Side-chain substitutions in a minibinder against a bacterial Rieske domain-containing protein

This site on a bacterial Rieske domain-containing protein poses a mixed chemical problem. Its loops present histidines, amides, an arginine and open backbone groups, while a leucine and a phenylalanine offer nonpolar surface nearby. A binder has to cover that surface while compensating the polar groups for the water they lose.

The target sequence is: MTGTRVVEASAIPHPGDFITVRVDATPYLVTHDANGQVHVLVNTCTHQAATVCRATSGNADSFECPNHFWVYRNDGTFVGSRLALATGREAPADPSKNLASVPFTVADGWIVAHTD

The starting binder, 86 residues long, is: SEEEKRRIFERYARLMRRMRREGASEAAIMAALREMARRLGLDDEFDRLSEEHQRVVLDPVVENEEFDFEELLLMIKLKLEIEAAQ

Structure prediction before any mutation:
């Protein structure tokens, strides 16, 4: 199994920091959450496969897909759509809608994704 | 009235969901969506959206029976804001 270097860990040092990068046609969204955990997520909406986060980098607790406004926490958890939330409807928890999470290691200061 | 517009939305949403179940073409379902927008007085706003975003508006109407008129209004507004920012 060969890992893919996606981003240097020093690039997301603070809670909320994120970077998007495409490597070998895979769009990664790499995040640092409020609990100090790094997540390597696939930047692909679980509804119809649009790119969720269009910014190259920034600081955010959540991401919203621009197509149908599906919202994901920076740990990849699906929260619901902004449309439903604005009208007072909350989505039940549904792990099948979470962003795909990729196992990773840190090697030589790099976050290394392992997709098999 | 707002209540009449909600009824119009519900009638067309049921029609479009039935059309999808019966295998109608995307073009036919999109024509129904455009007619709904016209009947709701939203044709100017809807027509300003790109064709791609017009098709995106269809998705929750046919996929989610809880999607309602207020959500449609919000979605069109948000899509127009996105296109204006590009």
């Amino acid at each position: 199994m060969t890992g893919t270097r996606v981003v240097e860990a020093s690039a997301i040092p603070h809670p909320g920091d994120f970077i998007t990068v495409r490597v070998d046609a895979t769009p990664y969204l790499v995040t640092h959450d409020a609990n100090g955990q790094v997540h390597v997520l696939v930047n692909t909406c679980t509804h119809q496969a649009a790119t969720v986060c269009r910014a190259t980098s920034g600081n955010a607790d959540s991401f919203e897909c621009p197509n149908h406004f599906w919202v994901y926490r920076n740990d990849g958890t699906f929260v619901g759509s902004r449309l439903a939330l604005a009208t007072g409807r909350e989505a039940p928890a549904d792990p099948s809608k979470n962003l795909a999470s990729v196992p990773f290691t840190v090697a030589d200061g790099w976050i290394v994704a392992h997709t098999d | 009235s707002e209540e009449e517009k909600r009824r119009i939305f519900e009638r067309y949403a049921r029609l479009m969901r039935r059309m999808r179940r019966e295998g109608a073409s995307e073009a036919a379902i999109m024509a129904a969506l455009r007619e709904m927008a016209r009947r709701l007085g939203l044709d100017d706003e809807f027509d300003r959206l790109s064709e791609e975003h017009q098709r995106v508006v269809l998705d929750p109407v046919v996929e989610n029976e809880e999607f309602d008129f207020e959500e449609l209004l919000l979605m069109i507004k948000l899509k127009l804001e996105i296109e204006a920012a590009q």

All structures and binding effects here come from computation, not experiment. Each mutant is built on and compared with the baseline, the best design so far, and substitutions are always in the binder.

With Asp59Thr, Asp68Gln and Met75Trp, predicted binding drops. In the baseline, Asp59 on helix 4 hydrogen-bonds to target Gln48 and His68, loop residue Asp68 forms a salt bridge with target Arg89, and Met75 on helix 5 rests against target Leu83. The mutant removes two charges and adds a bulky ring, but it has no reliable modelled placement, and the blame cannot be divided.

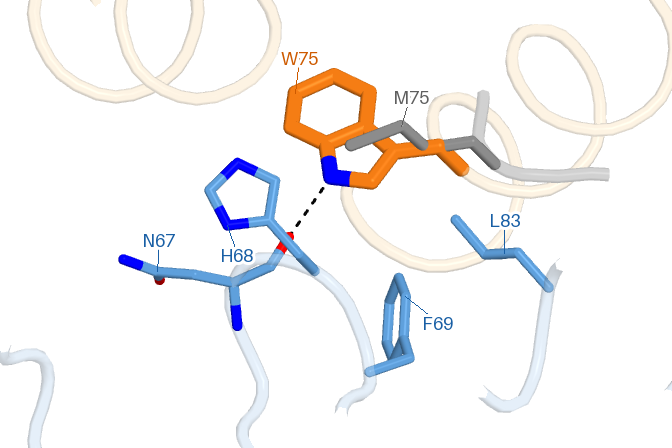
Met75Trp is shown with target Asn67, His68, Phe69 and Leu83, the old side chain in gray, the new in orange and the target's residues in blue. In every panel, a dashed line is a polar contact in that particular model; a bond that most other predictions lack is treated as absent in the text.

Carrying Glu63His, the binder is expected to attach less firmly. Glu63, on helix 4, hydrogen-bonds to target His47 and Gln48. Histidine is shorter and mostly neutral, so it probably cannot stand in for the carboxylate, and no dependable complex emerges.

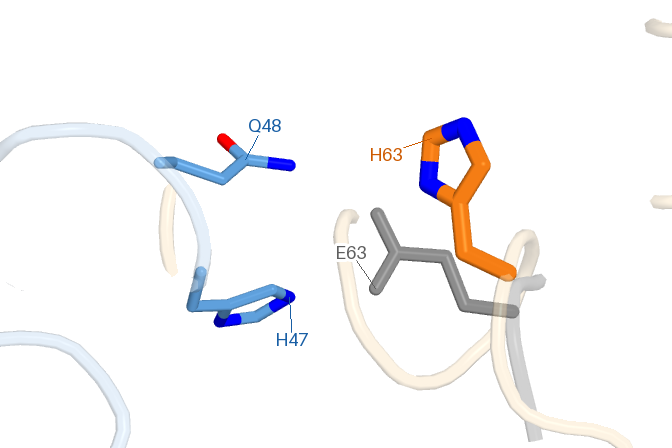
Glu63His is shown with target His47 and Gln48.

In the prediction, Pro60Thr, Met75Leu and Leu78Trp together appear to compromise binding. Pro60 on helix 4 only grazes target His68, whereas Met75 covers target Leu83, and Leu78 on helix 5 lies against target Phe69 and Arg82. Tryptophan may be too large for that space, though the mutant's position is uncertain and the other substitutions could contribute.

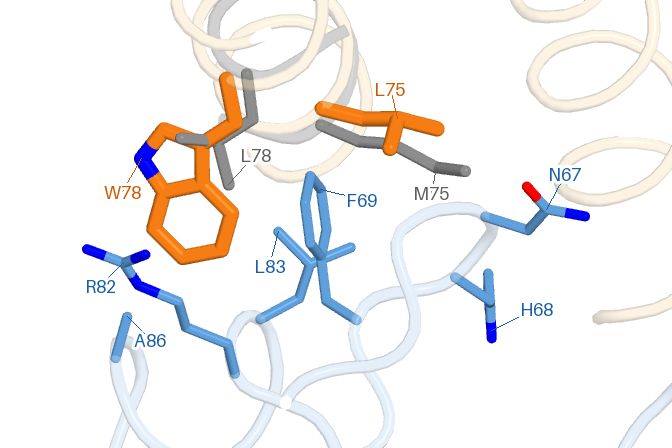
Leu78Trp and Met75Leu are shown with target Phe69, Arg82, Leu83 and their neighbors.

Ile82Gln is a predicted gain for binding, and becomes the baseline. Ile82, on helix 5, leans on target Phe69. Glutamine keeps that contact and adds a hydrogen bond to the backbone of target Pro66, while binder Glu63 settles against target His47. The likely advantage is a side chain whose methylenes can cover a ring while its amide reaches a polar partner.

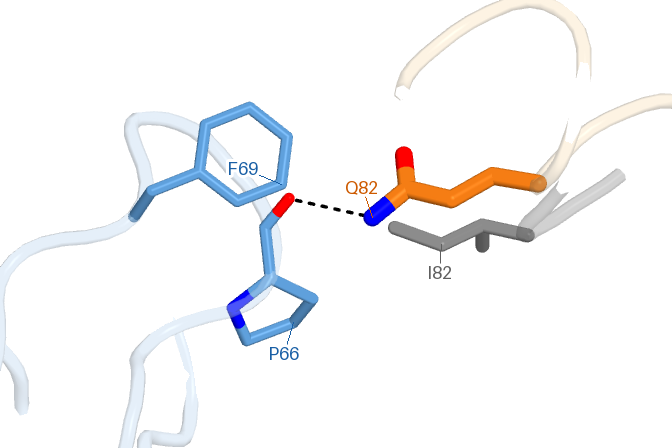
Ile82Gln is shown with target Pro66 and Phe69.

Given Glu63Gln, computed binding falls sharply. The baseline glutamate hydrogen-bonds to and lies against target His47, whereas the mutant cannot be placed with confidence. Glutamine has nearly the same shape, which suggests that the negative charge matters here.

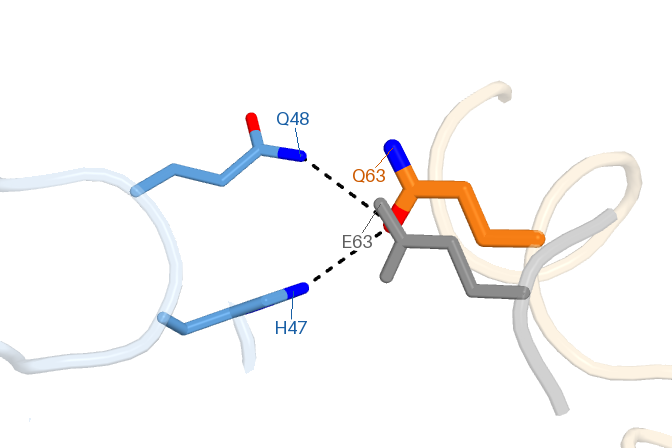
Glu63Gln is shown with target His47 and Gln48.

With Leu74Phe, the binder is predicted to hold less firmly. Leu74, on helix 5, contacts target Leu83, and phenylalanine extends that contact to target Arg82 and Ala86. The broader packing brings no benefit, and the contacts do not explain the loss.

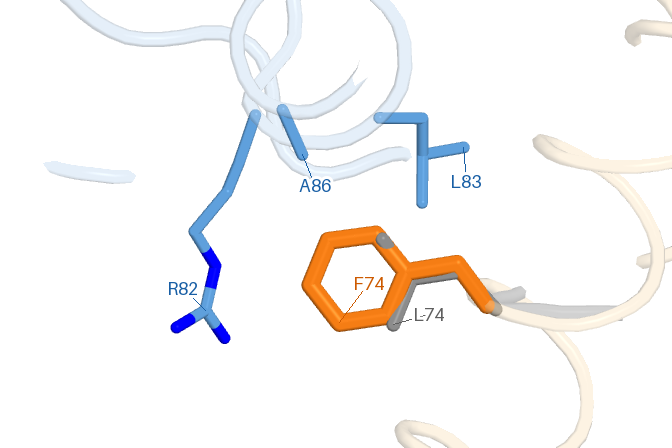
Leu74Phe is shown with target Arg82, Leu83 and Ala86.

Asp59Asn, Glu63Ile and Asp68Glu appear to weaken modelled binding severely. No trustworthy arrangement is found. Helix 4 loses the carboxylates that faced target His47, Gln48 and His68, a likelier cause than lengthening the acid beside target Arg89, although the effects are not separated.

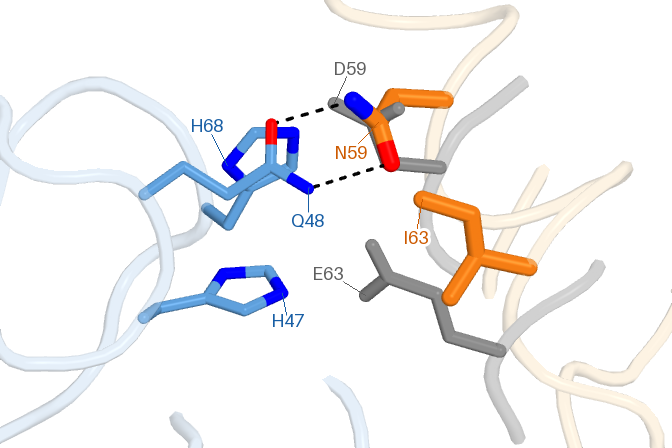
Asp59Asn and Glu63Ile are shown with target His47, Gln48 and His68.

Val56Asn is a gain for computed binding, and joins Gln82 in the baseline. Val56, on helix 4, touches target His68 and makes a backbone hydrogen bond with it, while asparagine lies against target Asn67 instead. Elsewhere, binder Met75 picks up target Phe69, and binder Lys79 stops packing against target Asn67. This exchange of contacts does not clearly explain the improvement.

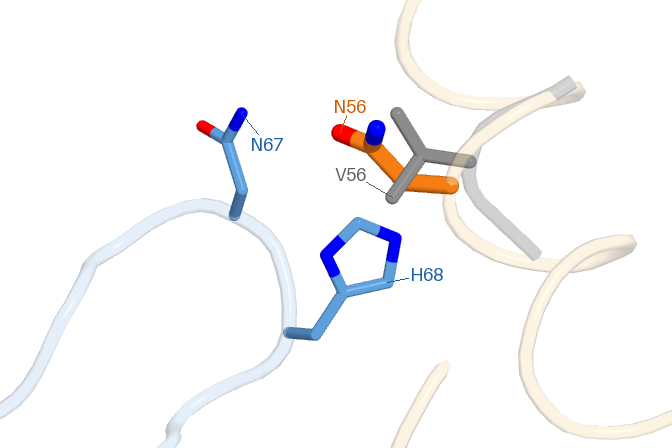
Val56Asn is shown with target Asn67 and His68.

With Asn64Asp, predicted binding drops steeply. Asn64 sits in the binder loop between helices 4 and 5 with no lasting target contact, and the mutant has no well-defined bound position, so contacts offer no explanation. One possibility is that another acid crowds a stretch already carrying Glu63, Glu66 and Asp68.

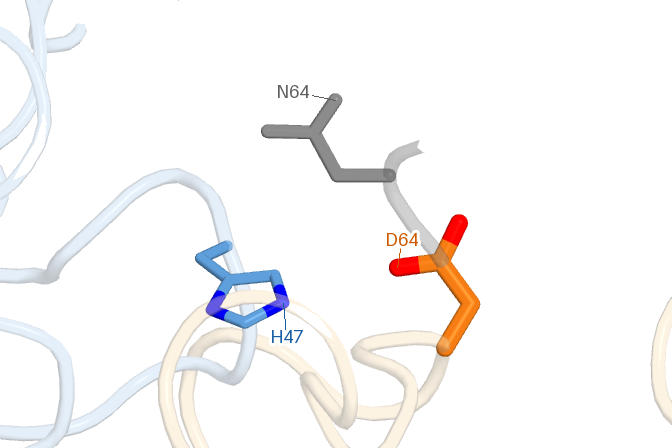
Asn64Asp, overlaid on the baseline's pose, is shown with target His47.

Carrying Asp59Tyr, the binder is expected to attach far less firmly. Asp59 nestles against target His68 and hydrogen-bonds to it and to target Gln48. A large neutral ring probably cannot reproduce that compact polar fit, and the modelled complex becomes unreliable.

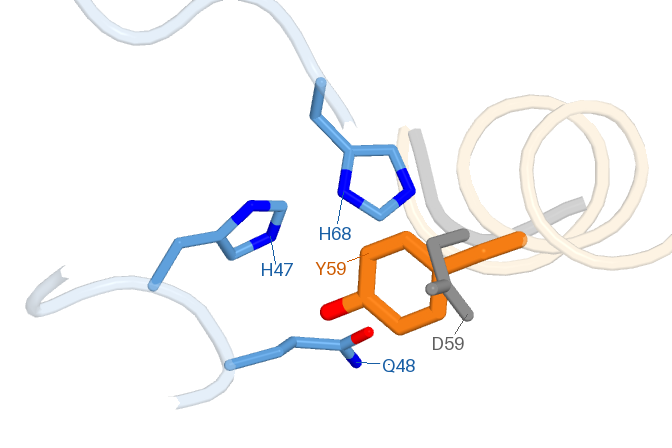
Asp59Tyr is shown with target His47, Gln48 and His68.

As modelled, Asp59Met, Leu74Val and Met75Ile appear to damage binding badly. Methionine cannot replace the aspartate's hydrogen bonds. Valine and isoleucine, branched close to the backbone, suit a helix less well and may fall short of target Leu83. With no convincing placement, any of these could be responsible.

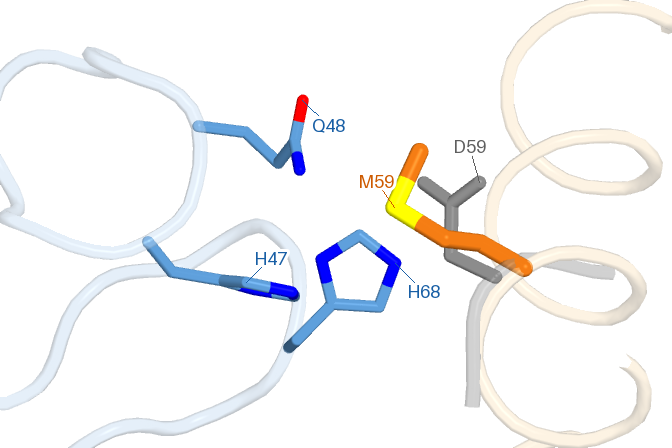
Asp59Met is shown with target His47, Gln48 and His68.

The combination of Glu63Gln, Glu66Ala and Asp68Glu is a large predicted loss. Gln63 still hydrogen-bonds to target His47. In the binder loop, Ala66 keeps the backbone hydrogen bond to target Arg89 but loses the salt bridge, and Glu68 merely brushes target Thr87 and Arg89 where aspartate formed an ion pair. Hydrogen bonds apparently do not make up for lost charge pairing, though Glu63Gln was already very costly alone.

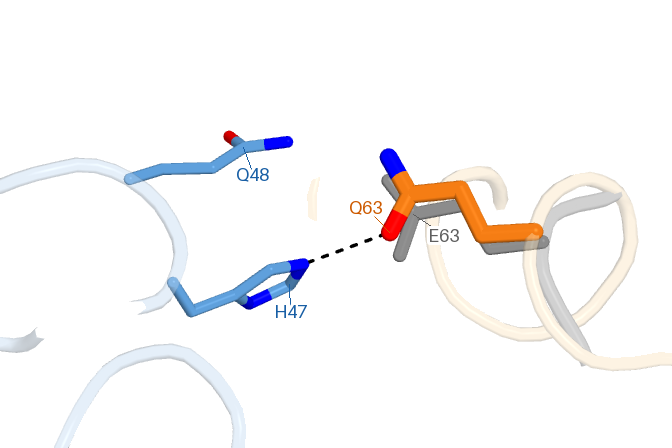
Glu63Gln is shown with target His47 and Gln48.

Given Asp59Ile, Glu63Gln and Glu71Lys, computed binding plunges. Glu71, on helix 5, lies on target Leu83, hydrogen-bonds to the backbone of target Ala84 and pairs with target Arg89. Lysine would plausibly repel that arginine, but the mutant's geometry is unresolved, and losing the helix 4 acids could suffice.

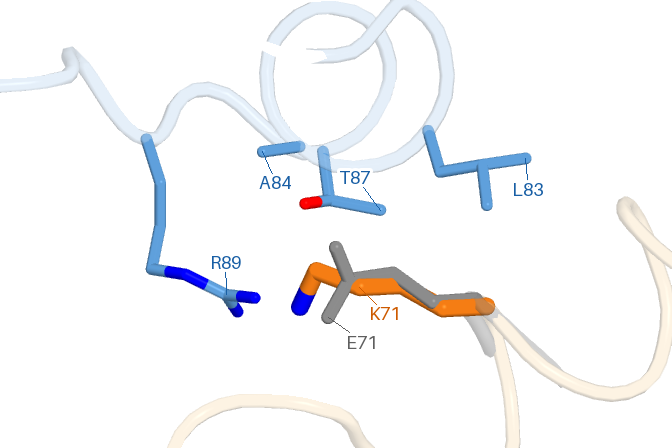
Glu71Lys, overlaid on the baseline's pose, is shown with target Leu83, Ala84, Thr87 and Arg89.

With Asp59Glu, Pro60Gln and Asp68Thr, the binder is predicted to hold much less firmly. No credible complex results. Glutamate keeps the charge but may overshoot target Gln48 and His68, replacing proline may reshape helix 4, and threonine cannot form a salt bridge with target Arg89. None of these effects is isolated.

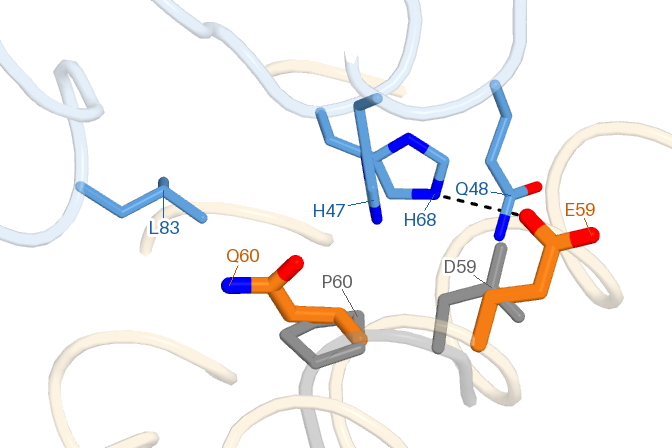
Asp59Glu and Pro60Gln are shown with target His47, Gln48, His68 and Leu83.

Asn56Leu, Asn64Asp and Asp68Thr appear to boost predicted binding, and all three enter the baseline. Leu56 stays against target Asn67 and restores the backbone hydrogen bond to target His68, while binder Met75 loses target Phe69. Thr68 has no persistent target contact, and Asp64 takes over its position's salt bridge to target Arg89. Asn64Asp alone fared very badly, so moving an acid within this loop may work better than adding one, though Leu56 could also account for the gain.

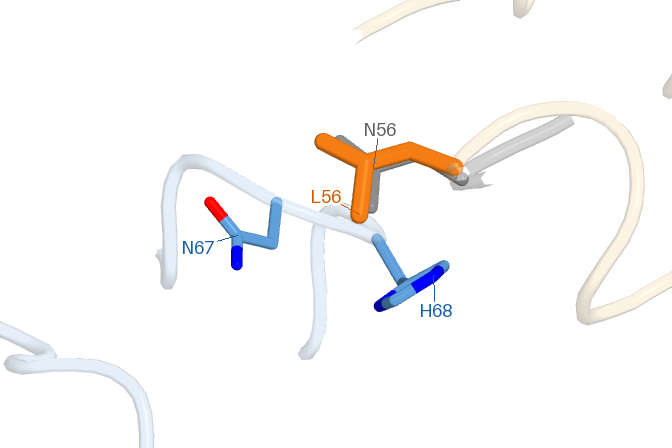
Asn56Leu is shown with target Asn67 and His68.

Together, Asp59His, Pro60Leu and Glu66Asp are a heavy loss for modelled binding. His59 gives up the aspartate's hydrogen bonds and only skims target Gln48. Binder Glu63 loses its bond to target His47, and binder Phe67 comes off target Leu83, while Asp66 lies against target Arg89 as glutamate did. Binder Leu60 and Leu56 now press on target His68, but that packing seems a poor trade for the polar network.

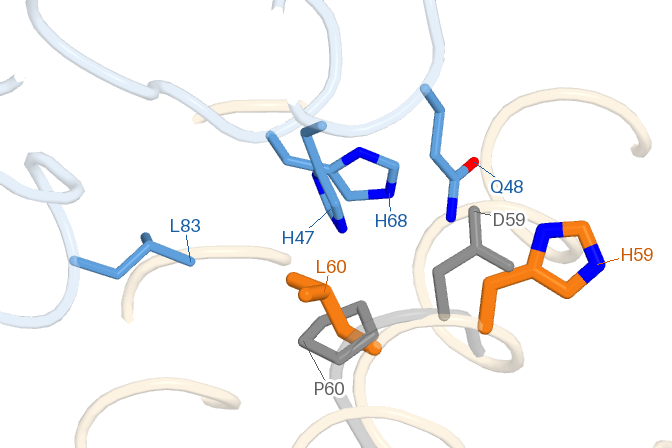
Asp59His and Pro60Leu are shown with target His47, Gln48, His68 and Leu83.

With Leu74Tyr, predicted binding stays about level, and the baseline keeps leucine. Tyrosine retains target Leu83 and reaches target Ala86, and binder Glu71 gains packing against target Ala84. As with phenylalanine, more contact yields no advantage. The hydroxyl may make a partly exposed ring easier to tolerate.

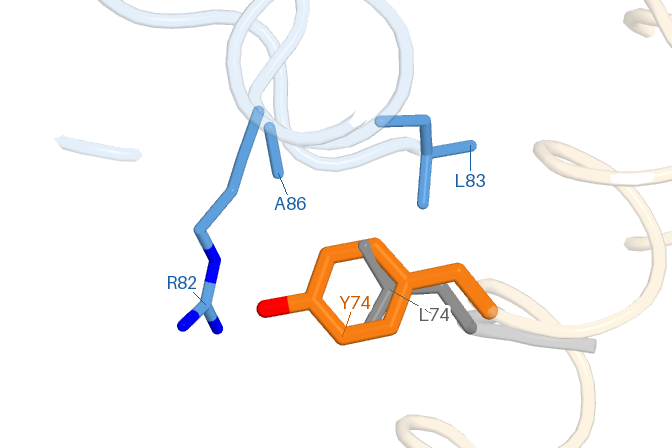
Leu74Tyr is shown with target Arg82, Leu83 and Ala86.

The best design of the series carries Val56Leu, Asn64Asp, Asp68Thr and Ile82Gln relative to the start. It ranks far above the starting binder, and its interface is predicted with confidence.

Its sequence is: SEEEKRRIFERYARLMRRMRREGASEAAIMAALREMARRLGLDDEFDRLSEEHQRLVLDPVVEDEEFTFEELLLMIKLKLEQEAAQ

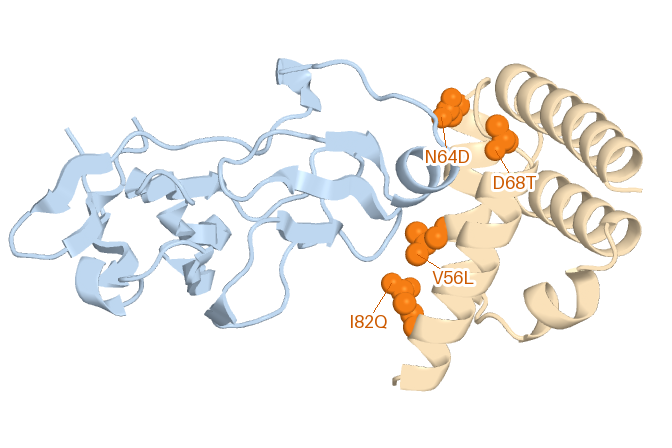
The whole final complex is shown with the target in pale blue, the binder in pale orange and the side chains that differ from the start as orange spheres.

The predictions favor a binder that meets target His47, Gln48 and His68 with carboxylates from helix 4, aspartate at 59 and glutamate at 63, supported by Leu56 against target Asn67. Target Arg89 is best served by binder Glu71 and a suitably placed loop acid, here Asp64, with Glu66 alongside. Binder Phe67, Leu74 and Met75 give nonpolar cover to target Leu83, and Leu78 does the same for target Phe69 and Arg82. At binder positions 79 and 82, the long, polar-tipped lysine and glutamine lie on target Phe69 while hydrogen-bonding to the target's loop backbone.

The predictions argue against neutralizing or enlarging the acids at binder positions 59 and 63, and against adding a loop acid with no compensating change. They also give no reason to put larger aromatic rings on helix 5, where aliphatic side chains do at least as well.